Mutations at a nanobody interface with a BolA family regulator

The starting design is a nanobody (VHH) modelled against a BolA family transcriptional regulator from a Gammaproteobacteria bacterium. All structures and binding effects described here are computed, and none has been measured. Residues are numbered sequentially along each chain, not by an antibody scheme.

Target sequence: MDNNQIQELIRSYLDDVSDLSISGQDCNFSIKIVSKDFINMSTIDRHKVIMKLFTDLLQSGELHAISLDLKAPSEV

Starting design: QVQLQESGGGLVQAGGSLRLSCAASGSKTPLKRMGWYRQAPGKQREFVAISLTESTIYAGSVKGRFTISRDNAKNTVYLQMNSLEPEDTAVYYCNVVPKMSDYWGQGTQVTVSA

Here is the predicted structure of the unmutated complex.
């Protein structure tokens, strides 16, 4: 997978993304997301909803590992 | 409240082709992500193909044999399945994910005989 595919996946899933930073290559990515959709969500819940987006790709082998940094706009 | 209707499944011999369609209705905005999944008896549902706004993603097992495409004016996604193998036998589901909400069709059966 590449950076553009990951961006499109995330932006198709969340309503409001004020910042999106993706680093890494091929199947290992570090992803930082700032979104109003995370307001009033615990860190665990944020990870659960975002990991749901990638679970099938991890199982298929299109992704190997993802690291997430998920924040509401007031937290940056 | 998106409704999905799959069609195009059936029985086909190995090496054959089928074209699946899925029409989405009830959405007032263009769907950014439309996809196909499949589930064989006794197995977990697996990803097949995803159509995004500008790119596509394929499962490794179908690359080069299956092609996903879409008609945004009709909110319809297609799956062209070529060189079918018995291992492709499954119920194929259409999926859309607007705003973190999953919508699934009822599924269409694809059976590939040896």
């Amino acid at each position: 997978m590449d950076n553009n595919q990951i961006q499109e996946l995330i932006r198709s899933y969340l309503d409001d993304v004020s910042d999106l930073s993706i680093s890494g290559q091929d199947c290992n990515f570090s992803i930082k997301i700032v979104s109003k959709d995370f307001i009033n969500m615990s860190t665990i819940d944020r990870h659960k909803v975002i990991m749901k987006l990638f679970t099938d790709l991890l199982q298929s082998g299109e992704l190997h590992a993802i690291s997430l940094d998920l924040k509401a706009p007031s937290e940056v | 409240q998106v409704q999905l209707q799959e069609s195009g499944g059936g029985l086909v011999q190995a090496g054959g082709s089928l074209r699946l369609s899925c029409a989405a209705s009830g959405s007032k905005t263009p769907l950014k992500r439309m996809g196909w999944y499949r589930q064989a008896p006794g197995k977990q549902r697996e990803f097949v193909a995803i159509s995004l706004t500008e790119s596509t993603i394929y499962a490794g097992s179908v690359k080069g044999r299956f092609t996903i495409s879409r008609d945004n004016a009709k909110n319809t996604v297609y799956l062209q399945m070529n060189s079918l193998e018995p291992e492709d036998t499954a119920v194929y589901y259409c999926n859309v994910v607007p705003k973190m909400s999953d919508y699934w069709g009822q599924g269409t059966q694809v059976t590939v005989s040896a």

The binder's CDR2 lies along the target's N-terminal helix: L52 and I57 pack against target L9 and its neighbors, while E54, S55 and T56 hydrogen bond to target E8 or Q5. In CDR1, K32 and R33 rest on target S12 and L9. CDR3 covers target Y13, L14 and D15, with a main-chain hydrogen bond between M100 and Y13. Framework residues Y37, F47 and K63 reach target D56, L57 and E62, respectively. This design is the first lead.

Design 1, R33Y, is predicted to be neutral. The tyrosine in CDR1 packs against target L9 as the arginine does, suggesting that this contact needs no positive charge. Binder Y37 loses its hydrogen bond to target D56 at no evident net cost. The mutation is not kept.

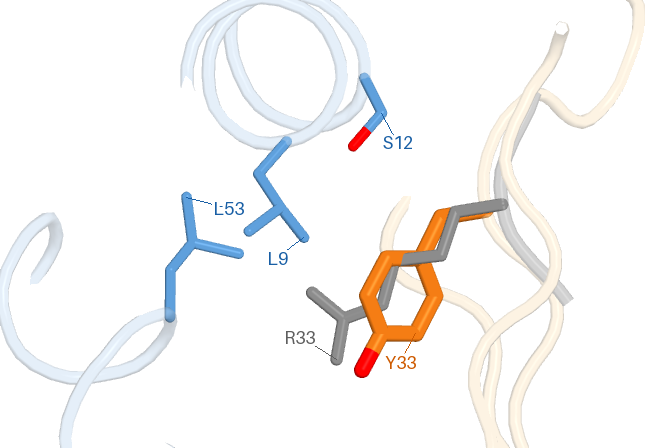
R33Y beside target L9, S12 and L53, with the old side chain in gray, the new one in orange and the target residues in blue. Throughout, dashed lines are the polar contacts of just the one model drawn; only those that persist from model to model count as bonds in the text.

Design 2, S101T, leaves computed binding about the same. Neither side chain at this CDR3 position makes a lasting contact with the target. Binder F47 gains packing on target D56, but the lead is unchanged.

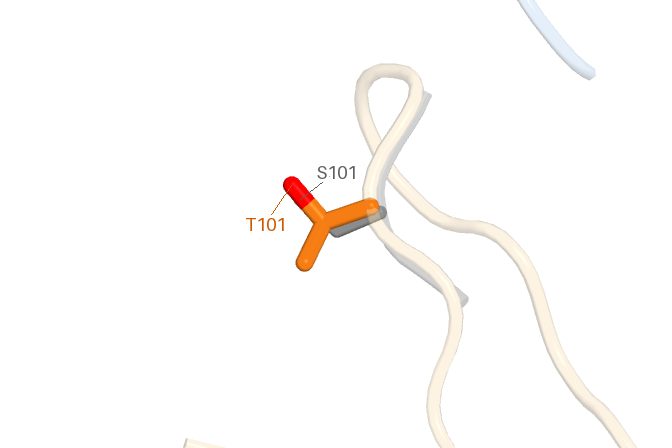
S101T, with no target residue near enough to be drawn.

Design 3, R33H/E54R/D102Q, scores above the current lead. H33 only grazes target L9, S12 and L53. R54 preserves the backbone hydrogen bond to target E8 while removing a negative charge beside that glutamate. Q102, unlike the aspartate, reaches the target and hydrogen bonds to the backbone of its K52. At target D56, a salt bridge from binder R45 appears and the hydrogen bond from Y37 disappears. Reduced repulsion and the new polar contacts are plausible explanations, though their shares cannot be separated. All three mutations are carried forward.

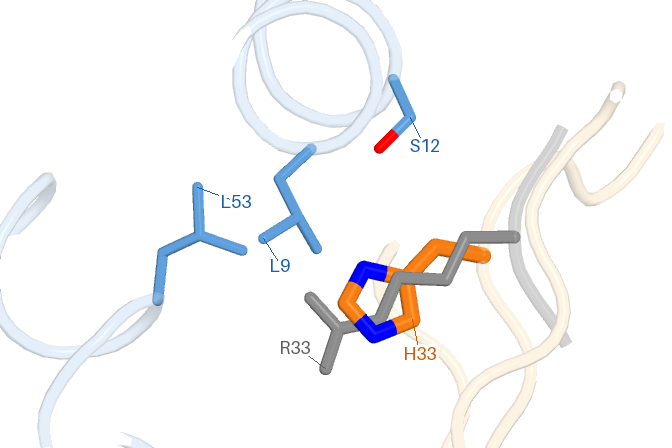
R33H with target L9, S12 and L53.

Design 4, S55T, has a neutral predicted effect. The serine in CDR2 hydrogen bonds to target E8 through both backbone and side chain, whereas threonine packs against target Q5 and E8. That packing may offset the lost bonds. The lead retains serine.

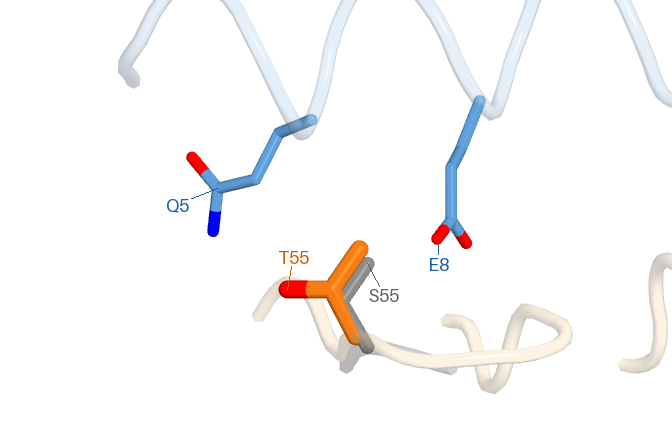
S55T with target Q5 and E8.

Design 5, A59K, scores level with the current lead. The alanine at the end of CDR2 just brushes target E62, and lysine comes only marginally into contact with target S60 and E62. No salt bridge forms despite the opposite charges, and the mutation is dropped.

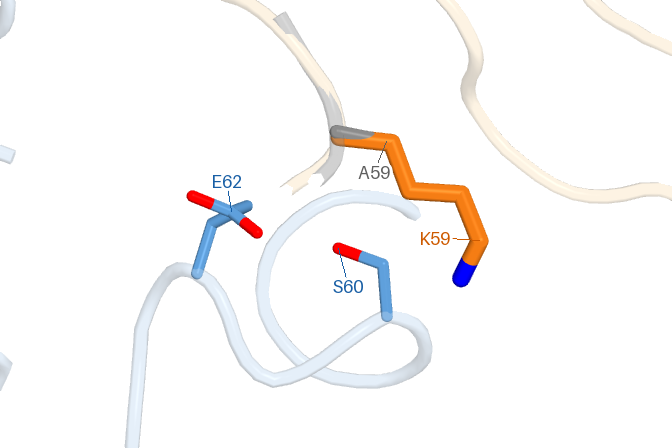
A59K with target S60 and E62.

Design 6, L52Q/T53V/Y58R, is predicted to be strongly deleterious. In CDR2, Q52 hydrogen bonds to the backbone of target Q5 and still packs on E8, but gives up the leucine's contact with target L9. Binder S55 also loses its backbone bond to E8. Positions 53 and 58 remain at the fringe of the interface. Loss of hydrophobic packing may contribute, although it is not tested alone, and the lead stands.

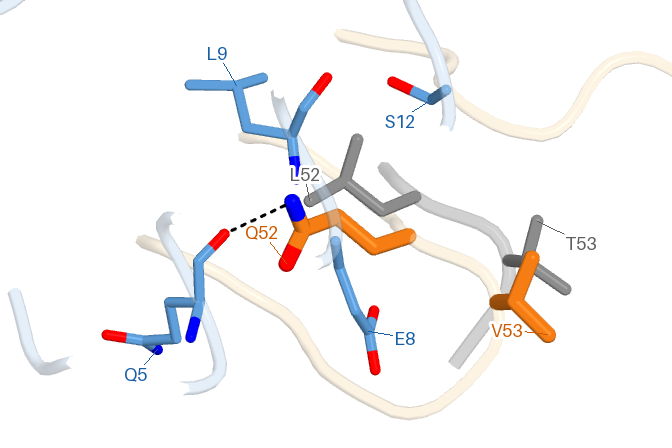
L52Q and T53V with target Q5, E8, L9 and S12.

Design 7, I50V/V97I/M100I, scores far below the current lead. No reliable binding pose emerges, so its contacts are unknown. In the lead, I50 lightly touches target L9 and L57, V97 packs on target Y13, and M100 reaches target Y13, L14, D37 and V49. A shorter, branched isoleucine may be unable to follow the methionine's path, but any of the three mutations could be responsible. None is kept.

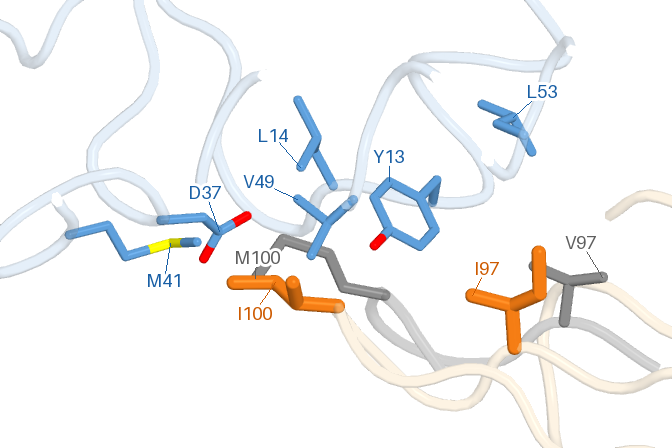
M100I and V97I with target Y13, L14, D37, M41, V49 and L53.

Design 8, Y58I, is predicted to be beneficial. Both tyrosine and isoleucine at this CDR2 position make only glancing contact with target E62, so the contacts do not explain the gain. The mutation joins the current lead.

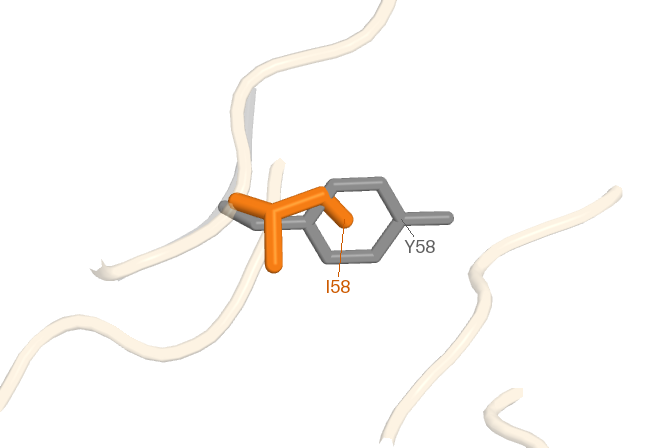
Y58I, with no target residue within drawing range.

With design 9, L52D/R54K/S55A, computed binding goes down sharply. The model cannot place this binder with confidence. Aspartate would put a negative charge where the leucine packs on target E8 and L9, and alanine lacks the hydroxyl that bonds to E8. Lysine conserves the charge at position 54. The first two changes look the more disruptive on chemical grounds, and the set is discarded.

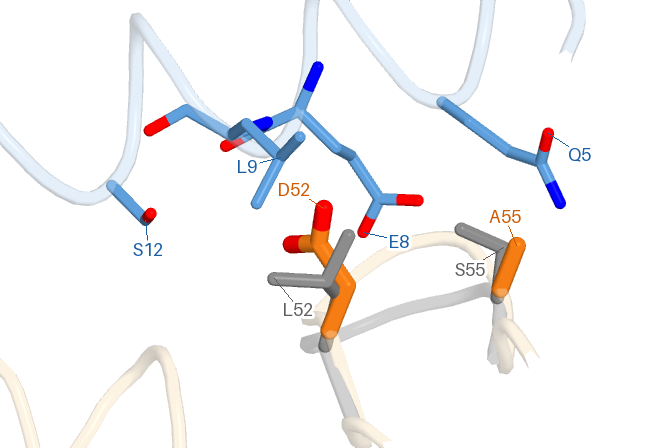
L52D and S55A, laid onto the earlier design's pose, with target Q5, E8, L9 and S12.

Design 10, L52I/S55K/K99R, also scores far below the current lead. Its pose is too uncertain for contacts to be assigned. The mutations reshape the side chain on target L9, replace the small hydroxyl at target E8 with a long cation, and alter the CDR3 lysine that forms a salt bridge with target D15 in the lead. Their effects cannot be separated, and none is retained.

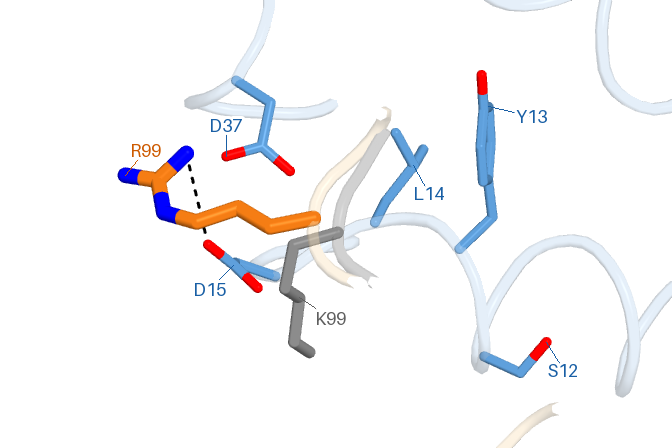
K99R with target S12, Y13, L14, D15 and D37.

With design 11, V97P/P98A/S101R, computed binding goes up. P97 keeps the valine's packing on target Y13 and adds target L53, while A98 and R101 barely reach the target. Binder K99 gains a main-chain hydrogen bond with Y13, Q102 hydrogen bonds to the same tyrosine, and M100 extends to target M41. K99 no longer packs on target D15, nor M100 on Y13. Shifting the proline by one position may set CDR3 in a better-fitting shape, though no mutation is isolated. This design becomes the current lead.

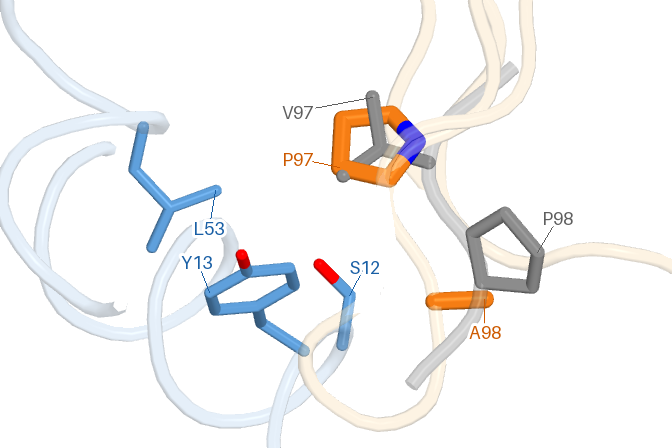
V97P and P98A with target S12, Y13 and L53.

Design 12, T53S/R54P/P97W, is strongly deleterious in the prediction. In the lead, binder residues 53, 54 and 55 each form a backbone hydrogen bond to target E8, and here all three are lost. Proline has no amide hydrogen to donate, which may start the disruption. W97 packs on target Y13, K52 and L53, and K99 and M100 regain their earlier packing, but Q102 loses its bond to Y13 and F47 its contact with target D56. The lead is unchanged.

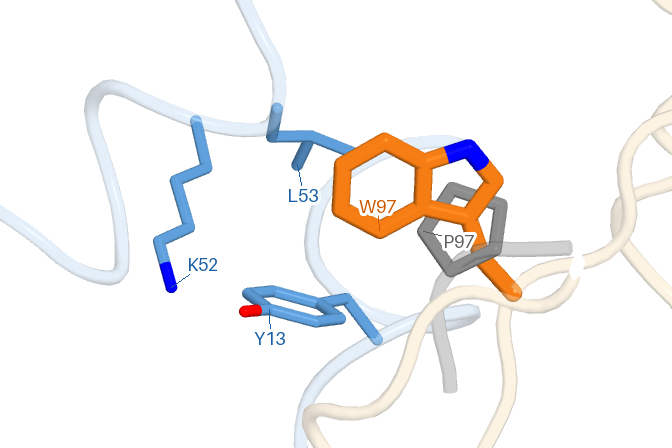
P97W with target Y13, K52 and L53.

Design 13, S55N/T56S/I57V, scores well below the current lead, by a large margin. N55 only skims target Q5 and E8, without the serine's hydrogen bonds. S56 maintains the backbone bond to Q5, and the shorter V57 keeps target M1 and Q5 but no longer reaches L9. Weakening polar and hydrophobic contacts together may account for the drop. The mutations are set aside.

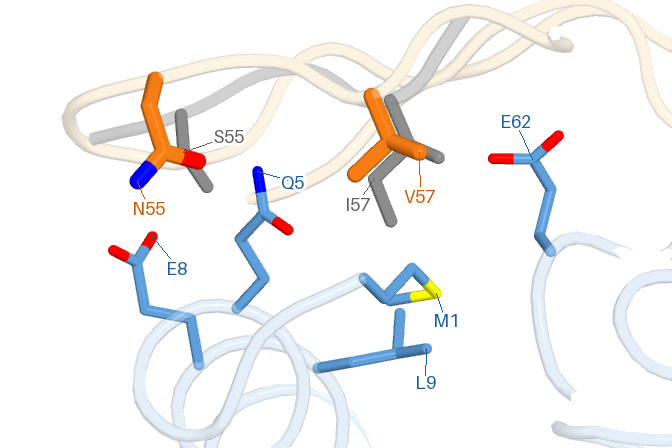
I57V and S55N with target M1, Q5, E8, L9 and E62.

For design 14, L52I/S55R/I57F, computed binding goes down steeply. I52 still packs on target E8 and L9. R55 lies against target N4 and E8 without hydrogen bonding, and binder T53 and R54 lose their backbone bonds to E8. F57 keeps target M1 but trades Q5 and L9 for target L57 and E62, while binder F47 leaves target S60. The two bulkier residues may displace CDR2 from the helix. The lead stands.

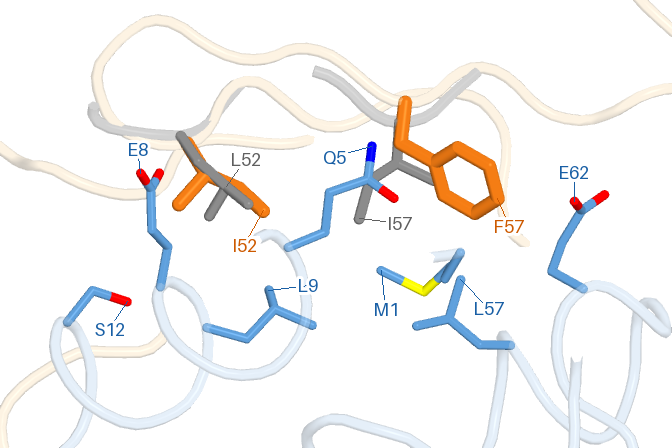
I57F and L52I with target M1, Q5, E8, L9, S12, L57 and E62.

Design 15, S55G, is predicted to be deleterious. Glycine makes no stable target contact, and both of the serine's hydrogen bonds to target E8 are lost. Unlike threonine, it offers no packing in exchange, and it may also loosen the loop. Serine is retained.

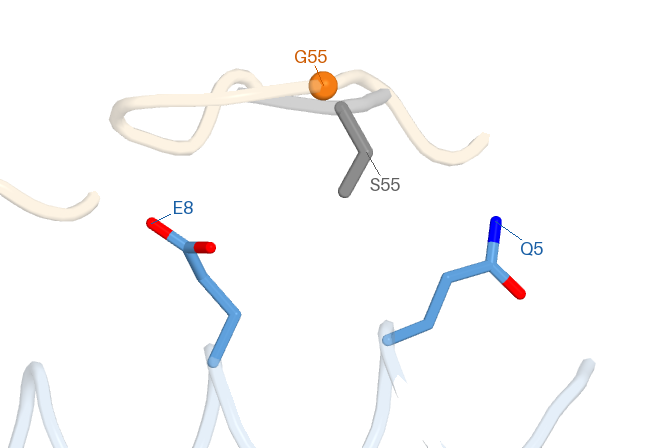
S55G with target Q5 and E8.

Design 16, H33N/T53K/R54K, scores below the current lead. N33 is as peripheral as the histidine, and K54 keeps its backbone bond to target E8. K53, however, loses the threonine's bond to E8, and binder Q102 loses its bond to target Y13. These losses may outweigh new packing between binder I50 and target L9. The mutations are not carried forward.

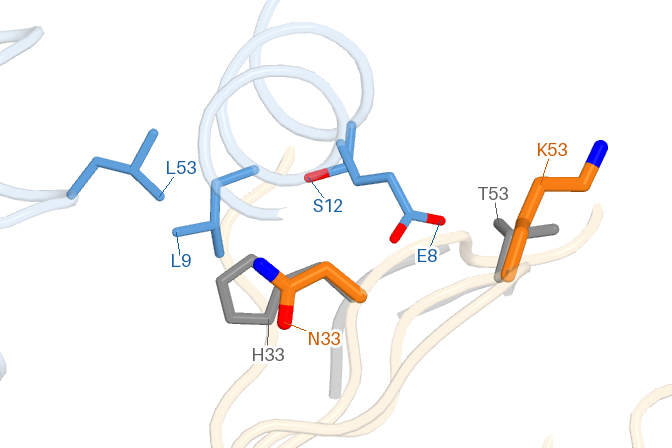
H33N and T53K with target E8, L9, S12 and L53.

Design 17, I57V/A98V/R101L, is predicted to be neutral. V57 packs only on target M1, giving up Q5 and L9, and binder S55 loses its backbone bond to target E8. V98 and L101 stay at the edge of the interface near target Y13. The contacts do not show why these losses are tolerated, but the result suggests that I57V alone does not explain design 13. The lead does not change.

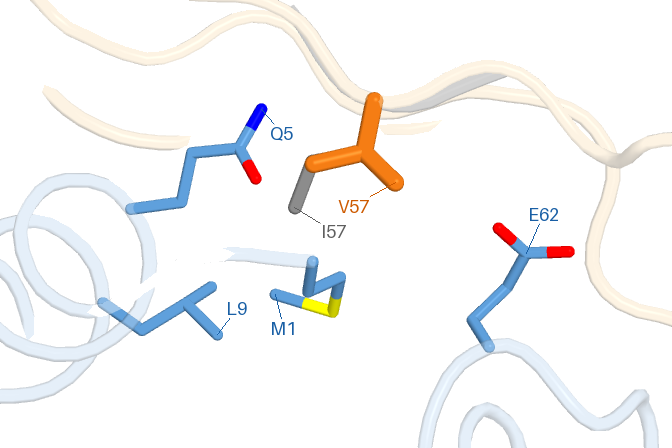
I57V with target M1, Q5, L9 and E62.

The best design overall is design 11, which carries R33H/E54R/Y58I/V97P/P98A/S101R/D102Q. Its predicted binding is far better than that of the starting design, and its interface is modelled with confidence.

Final design: QVQLQESGGGLVQAGGSLRLSCAASGSKTPLKHMGWYRQAPGKQREFVAISLTRSTIIAGSVKGRFTISRDNAKNTVYLQMNSLEPEDTAVYYCNVPAKMRQYWGQGTQVTVSA

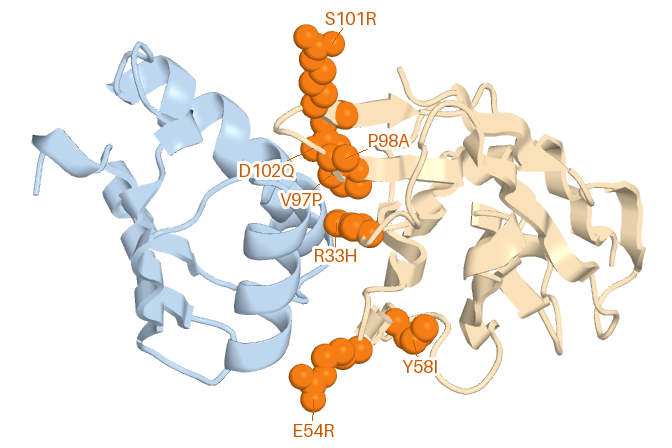
The final complex, with the target in pale blue, the binder in pale orange and the side chains that differ from the start as orange spheres.

The predictions favor a binder that holds target E8 with the backbone of CDR2 residues 53 to 55. Position 55 suits a small hydroxyl side chain, serine or threonine, and position 54 appears to prefer arginine to the original acid. Binder L52 and I57 cover target L9 with aliphatic side chains. Every design that replaces L52 fares much worse, though always with other mutations present, whereas valine can be tolerated at 57.

In CDR3, the predictions favor a compact P97 against target Y13 and L53, main-chain bonds from K99 and M100 to Y13, a long methionine reaching target L14, D37, M41 and V49, and a polar, uncharged Q102. In the framework, R45 pairs with target D56 and F47 packs across the surrounding surface. Isoleucine is preferred to tyrosine at 58, while positions 33, 59, 98 and 101 appear permissive. Glycine at 55 is best avoided. On the weaker evidence of combined mutations, so are acids near target E8, proline at 54, polar residues at 52, and bulky side chains at 55, 57 or 97.